Reshaping a minibinder against a stress-response A/B barrel protein

The binder covers two neighbouring helical patches on its target, a stress-response A/B barrel domain-containing protein from Planctomycetota. One carries threonine, methionine and serine and runs into a loop. The other runs from a histidine and a proline, past several small residues, to a glutamate and a lysine.

Target sequence: METLVMKKNPTWSLVISAMALTACLVGCATPQTPFDPGRVNHVVLITLEDPSEAEALQTDCDTMLSTIPSVTVYACGPHVETGRSKAVEADYTLGLLVCFRDMAGYSAYLEHPGHVALLEKWKSRFSALTIYDVGNDPSTE

Starting binder, 71 residues: SIFDYIFYRLSRKSKGDLSDDDYRRFMSMLREWLEENGANASDEDRRRYKAAILVLNYYREKEREKRRRRR

At the start, the binder's first helix rests Phe7, Leu10 and Ser11 on target Pro113, and its loop residue Lys15 forms a salt bridge with target Glu120. Its third helix spans both patches. Every structure and effect on binding here is computed from a prediction of the interface, and none is measured. Each round applies one or more swaps to the best design so far, always in the binder.

Round 1. The Arg48Tyr and Leu54Ile variant is predicted to have reduced affinity for the target. In the binder's third helix, Arg48 lies against target Thr67 and Leu54 against target Thr63. The variant cannot be placed reliably on the target, so its contacts are unknown, and either swap could be responsible.

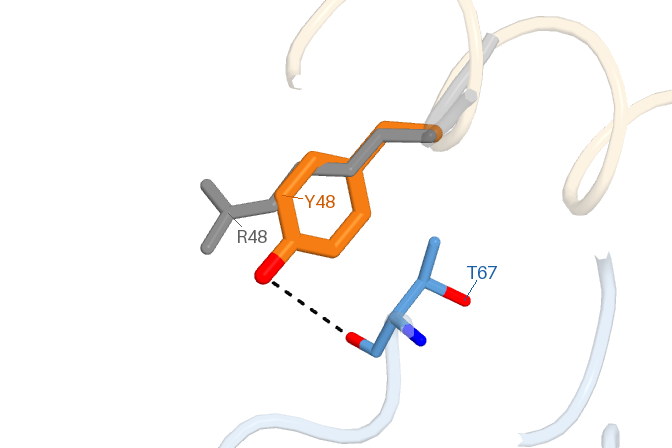
Arg48Tyr is shown beside target Thr67, with the old side chain in gray, the new one in orange and the target in blue. These views use one predicted model apiece and draw its polar contacts as dashes; the text follows the consensus of the predictions, so the two can differ.

Round 2. Given Arg47Lys and Val55Lys, binding is expected to be greatly diminished. Binder Arg47 only grazes the target, whereas Val55, further along the third helix, sits on target Pro113. No dependable binding arrangement emerges. A charge may be poorly tolerated against the nonpolar proline ring, though the pair does not isolate that effect.

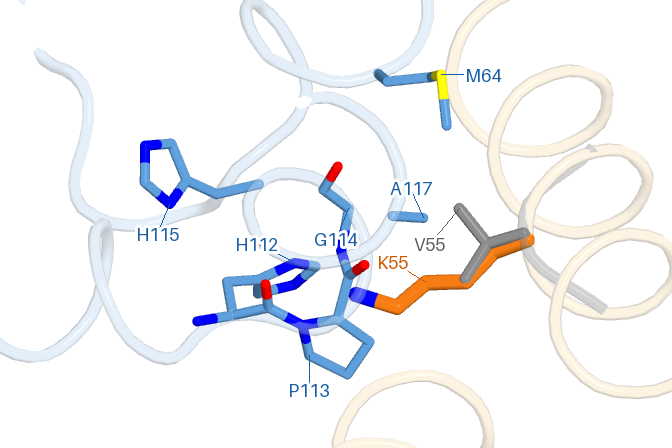
Val55Lys is overlaid on the earlier pose near target Met64, Pro113 and Ala117.

Round 3. Compared with the best design so far, the binder carrying Ser11Ala shows about the same predicted affinity. Both side chains touch target Pro113 from the first helix, suggesting that the hydroxyl contributes little. The swap is not kept.

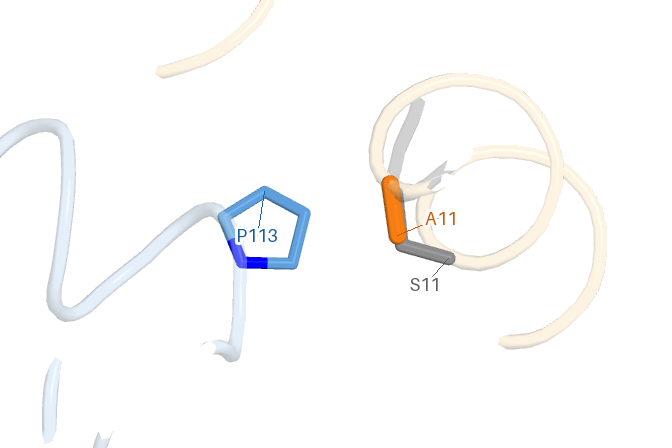
Ser11Ala is shown beside target Pro113.

Round 4. Arg47His with Ala51Thr seems to diminish the computed affinity. Binder Ala51, in the third helix, originally meets target Thr63, but the variant's position is uncertain. Threonine branches close to the backbone and may crowd that contact, although the histidine could also matter.

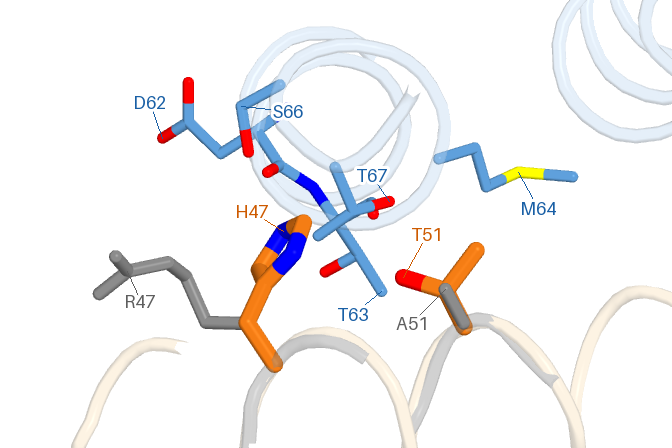
Arg47His and Ala51Thr are overlaid on the earlier pose near target Asp62, Thr63 and Thr67.

Round 5. Ala51Leu is predicted to be a strongly affinity-reducing change. Alanine fits against target Thr63, while leucine leaves no convincing complex. This swap comes alone, so the loss belongs to binder position 51, probably because there is little room between the two helices.

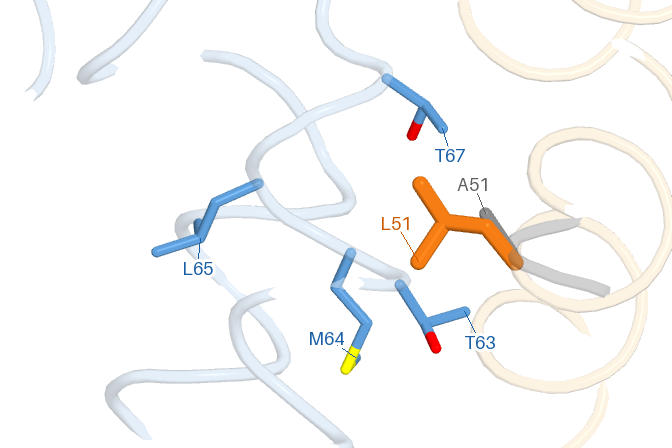
Ala51Leu is overlaid on the earlier pose near target Thr63, Met64 and Thr67.

Round 6. With Arg48Glu, expected binding is much weaker. The arginine leans on target Thr67, and with glutamate the binder has no clear placement. Glutamate both shortens the side chain and reverses its charge, and either difference could matter.

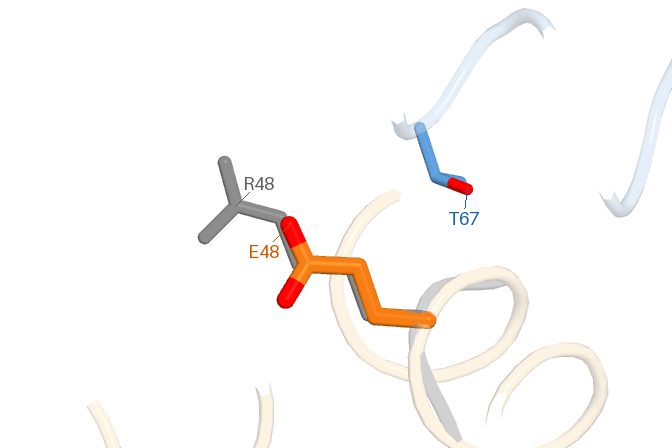
Arg48Glu is overlaid on the earlier pose beside target Thr67.

Round 7. The binder carrying Ala51Glu and Leu54Ile shows a large loss of predicted affinity. Both original residues contact target Thr63, and the new contacts cannot be assigned. Crowding at binder position 51 would fit round 5, but isoleucine may share the blame.

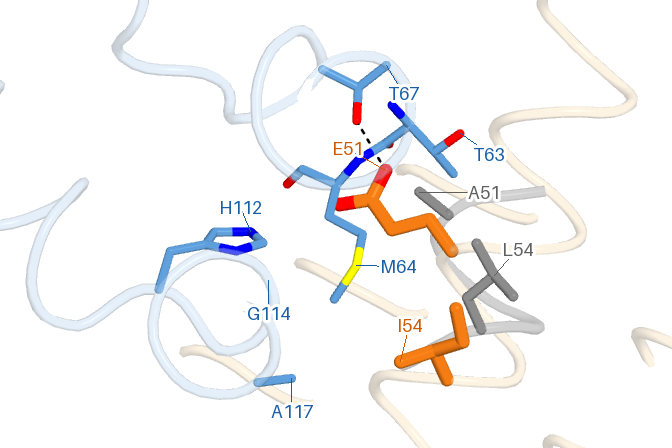
Ala51Glu and Leu54Ile appear with target Thr63, Met64, Thr67 and Ala117.

Round 8. Glu44Arg with Ala51Ser seems to enhance the computed affinity greatly. In the binder's third helix, Glu44 has no steady partner, whereas Arg44 lies against target Thr67 and hydrogen-bonds to its backbone. Binder Ser51 keeps alanine's contact with target Thr63 and adds Met64. Arginine's reach and serine's compactness plausibly both help, and both swaps are carried forward.

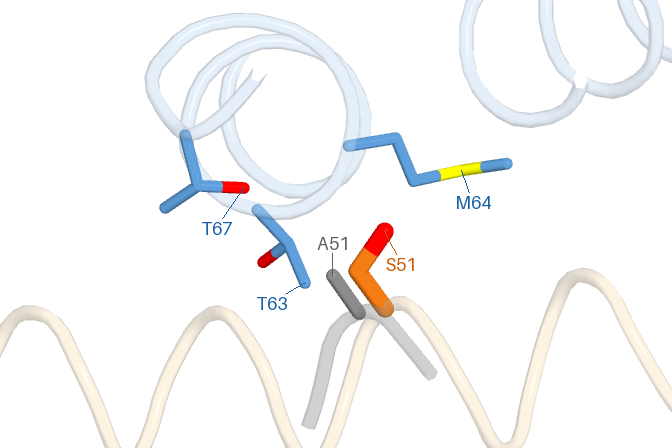
Ala51Ser is shown with target Thr63, Met64 and Thr67.

Round 9. The Arg47Gln and Tyr58Gln variant is predicted to lose affinity. Binder Gln47, unlike the loosely touching arginine, hydrogen-bonds to the backbone of target Asp62, and binder Ser51 gains a bond to that of Thr63. However, Gln58 keeps only target Ala117 of the tyrosine's partners, losing Glu120, and binder Arg44 loses its hydrogen bond. New bonds need not repay what is lost elsewhere.

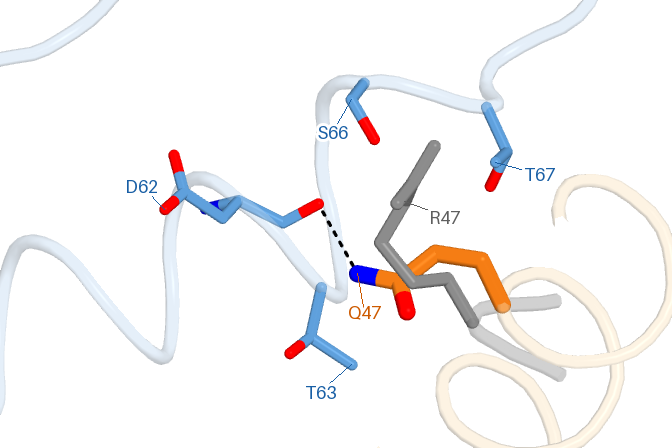
Arg47Gln is shown with target Asp62, Thr63, Ser66 and Thr67.

Round 10. Given Asp4Val and Phe7Asn in the first helix, binding is expected to fall sharply. Binder Asp4 only brushes target Pro69, and valine makes no lasting contact. Binder Phe7 covers target His112 and Pro113, while asparagine reaches only His112. Binder Arg44 also lets go of target Thr67. Losing the aromatic ring against proline is a likely contributor.

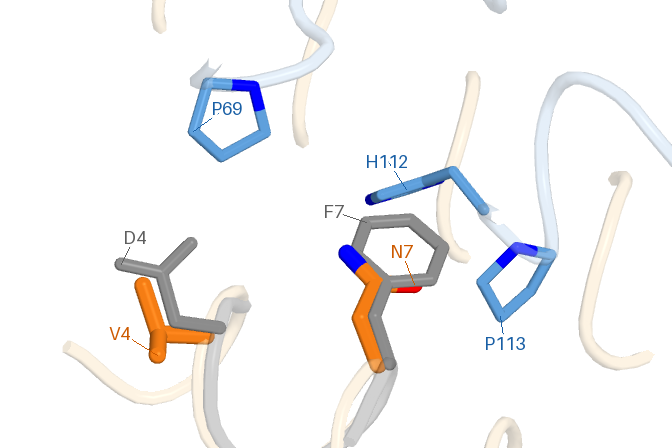
Phe7Asn and Asp4Val appear with target Pro69, His112 and Pro113.

Round 11. Against the best design so far, the binder carrying Phe7Tyr, Ser11Ala and Leu54Gln shows lower predicted affinity. The first two swaps preserve their contacts. Binder Gln54 touches target Met64, as leucine now does, and adds a hydrogen bond to target Asp60, but binder Arg44 stops packing against target Thr67. These contacts do not clearly explain the loss.

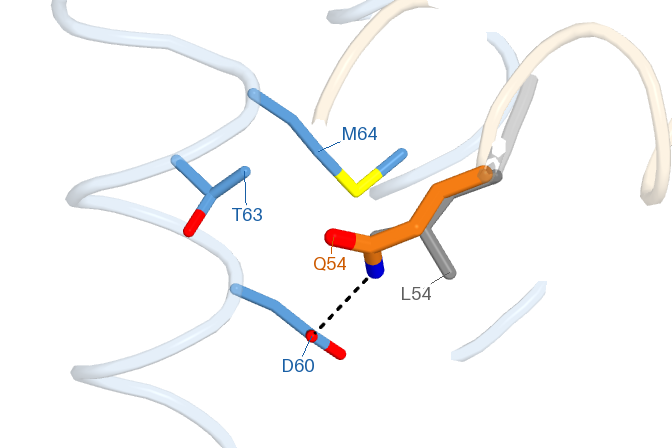
Leu54Gln is shown with target Asp60, Thr63 and Met64.

Round 12. Tyr58Val appears to enhance the modelled affinity. On the third helix, valine retains the tyrosine's contacts with target Ala117 and Glu120 and adds Lys121. Elsewhere, binder Arg47 settles against target Thr67, binder Ser51 hydrogen-bonds to the backbone of target Thr63, and binder Val55 reaches target Met64. A compact nonpolar side chain may let the whole helix seat better. The swap is kept.

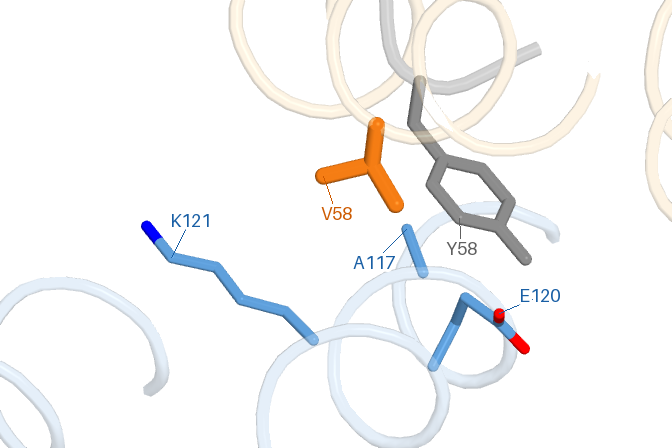
Tyr58Val is shown with target Ala117, Glu120 and Lys121.

Round 13. Arg47Leu with Ser51Val is predicted to be a strongly affinity-reducing change. Binder Arg47 contacts target Thr67 and binder Ser51 bonds to target Thr63, but the variant yields no trustworthy complex. Valine adds bulk and has no hydroxyl to donate a hydrogen bond, which may account for part of the drop.

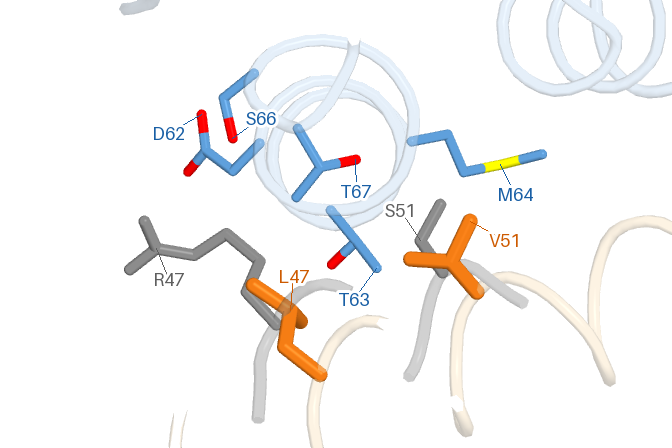
Arg47Leu and Ser51Val appear with target Asp62, Thr63, Met64 and Thr67.

Round 14. With Arg47Gly and Ser51Asp, expected binding is greatly diminished. The same contacts with target Thr67 and Thr63 are at stake, and the binder's placement is again unresolved. Glycine may loosen the helix, while charged aspartate cannot donate a hydrogen bond to a backbone carbonyl.

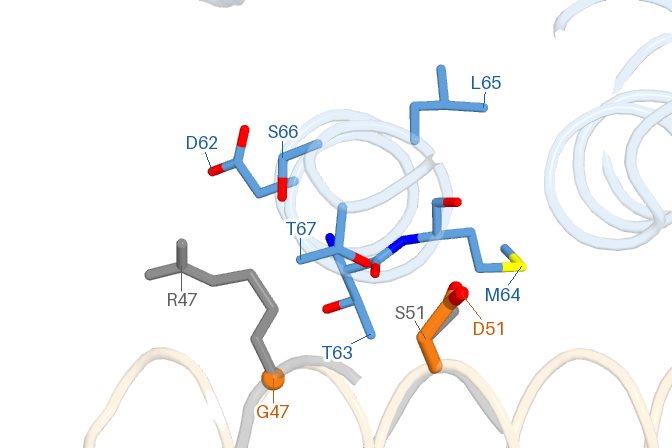
Ser51Asp and Arg47Gly are overlaid on the earlier pose near target Asp62, Thr63 and Thr67.

Round 15. The binder carrying Phe7Trp, Arg44His and Leu54Tyr shows a steep loss of predicted affinity. The original residues touch both patches, at target His112, Pro113, Thr67, Thr63 and Met64, and the variant has no reliable fit. Larger rings may crowd the interface, and histidine may fall short of target Thr67, but these effects cannot be separated.

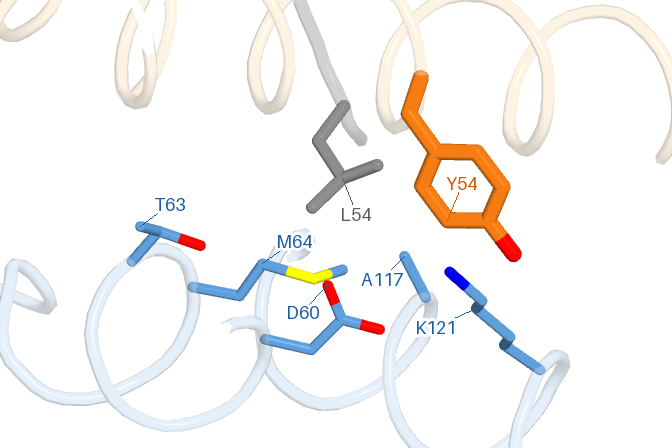
Leu54Tyr is shown with target Thr63, Met64, Ala117 and Lys121.

Round 16. Ser51Phe with Leu54Lys seems to diminish the computed affinity severely. A large ring replaces the serine bonded to target Thr63, and a charge replaces the leucine against target Thr63 and Met64. No credible arrangement results, consistent with limited room at binder position 51.

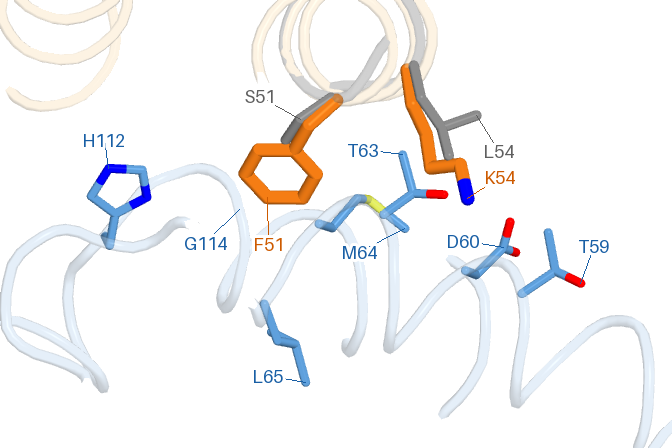
Ser51Phe and Leu54Lys are overlaid on the earlier pose near target Asp60, Thr63 and Met64.

Round 17. The Arg44Leu, Ser51Asp and Leu54Arg variant is predicted to bind far more weakly. It removes the side chains that bond to the target backbone at Thr67 and Thr63, along with the leucine on target Met64. Where it sits is unclear, so the missing hydrogen-bond donors are only a plausible cause.

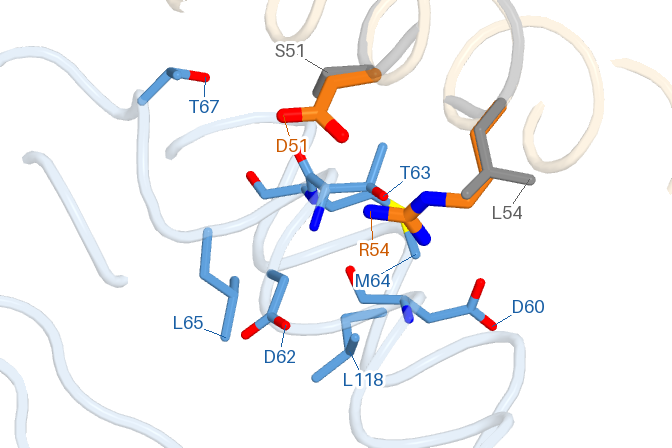
Leu54Arg and Ser51Asp are overlaid on the earlier pose near target Asp60, Thr63 and Met64.

Round 18. Given Ser14Glu, Lys15Val and Leu54Ala, binding is expected to improve. In the binder's loop, position 14 has no steady contact before or after. Lys15 by now has none either, whereas Val15 nestles against target Val116 and Glu120. Binder Ala54 keeps target Met64 but gives up Thr63, and binder Ser51 and Val58 stop packing against target Thr63 and Glu120, respectively. The new loop contact may outweigh these losses, though no swap is tested alone. All three are kept.

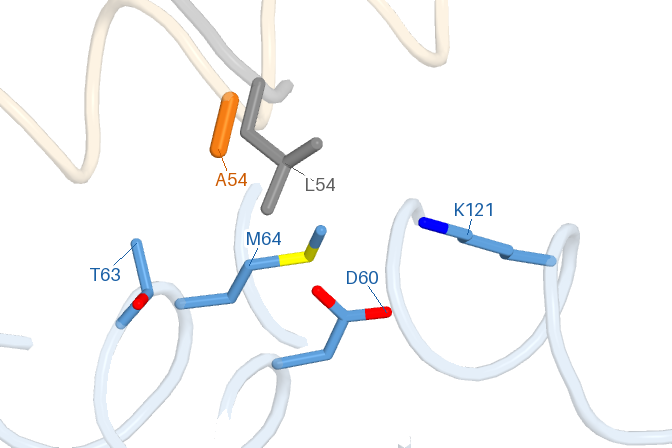
Leu54Ala is shown with target Asp60, Thr63, Met64 and Lys121.

The best design overall comes from round 18 and carries Ser14Glu, Lys15Val, Glu44Arg, Ala51Ser, Leu54Ala and Tyr58Val. Its interface is modelled with confidence, and its predicted binding is far better than that of the starting design.

Final sequence: SIFDYIFYRLSRKEVGDLSDDDYRRFMSMLREWLEENGANASDRDRRRYKSAIAVLNVYREKEREKRRRRR

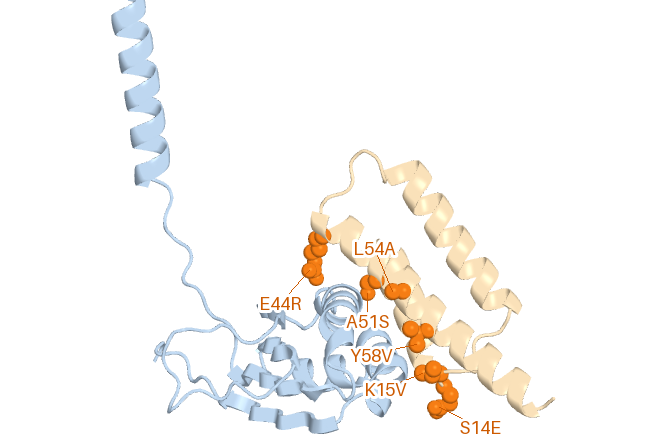
The final complex shows the target in pale blue and the binder in pale orange, with side chains that differ from the start as orange spheres.

On the target's Thr63 to Thr67 patch, the predictions favor a very small residue at binder position 51, best of all serine, which can bond to the target backbone. They also favor arginines at binder positions 44 and 48, lying against target Thr67. Alanine at binder position 54 suffices to touch target Met64.

On the patch from target Pro113 to Lys121, the predictions favor mostly nonpolar packing: binder Phe7 over target His112 and Pro113, and compact valines at binder positions 15, 55 and 58. Binder Leu10 and Tyr59 also touch target Pro113, and binder Lys62 forms a salt bridge with target Glu120, though these three are never varied.

The clearest things to avoid are bulk at binder position 51 and glutamate at 48. Combined swaps also argue, less directly, against acidic residues at 51, lysine at 55 and loss of the aromatic ring at 7.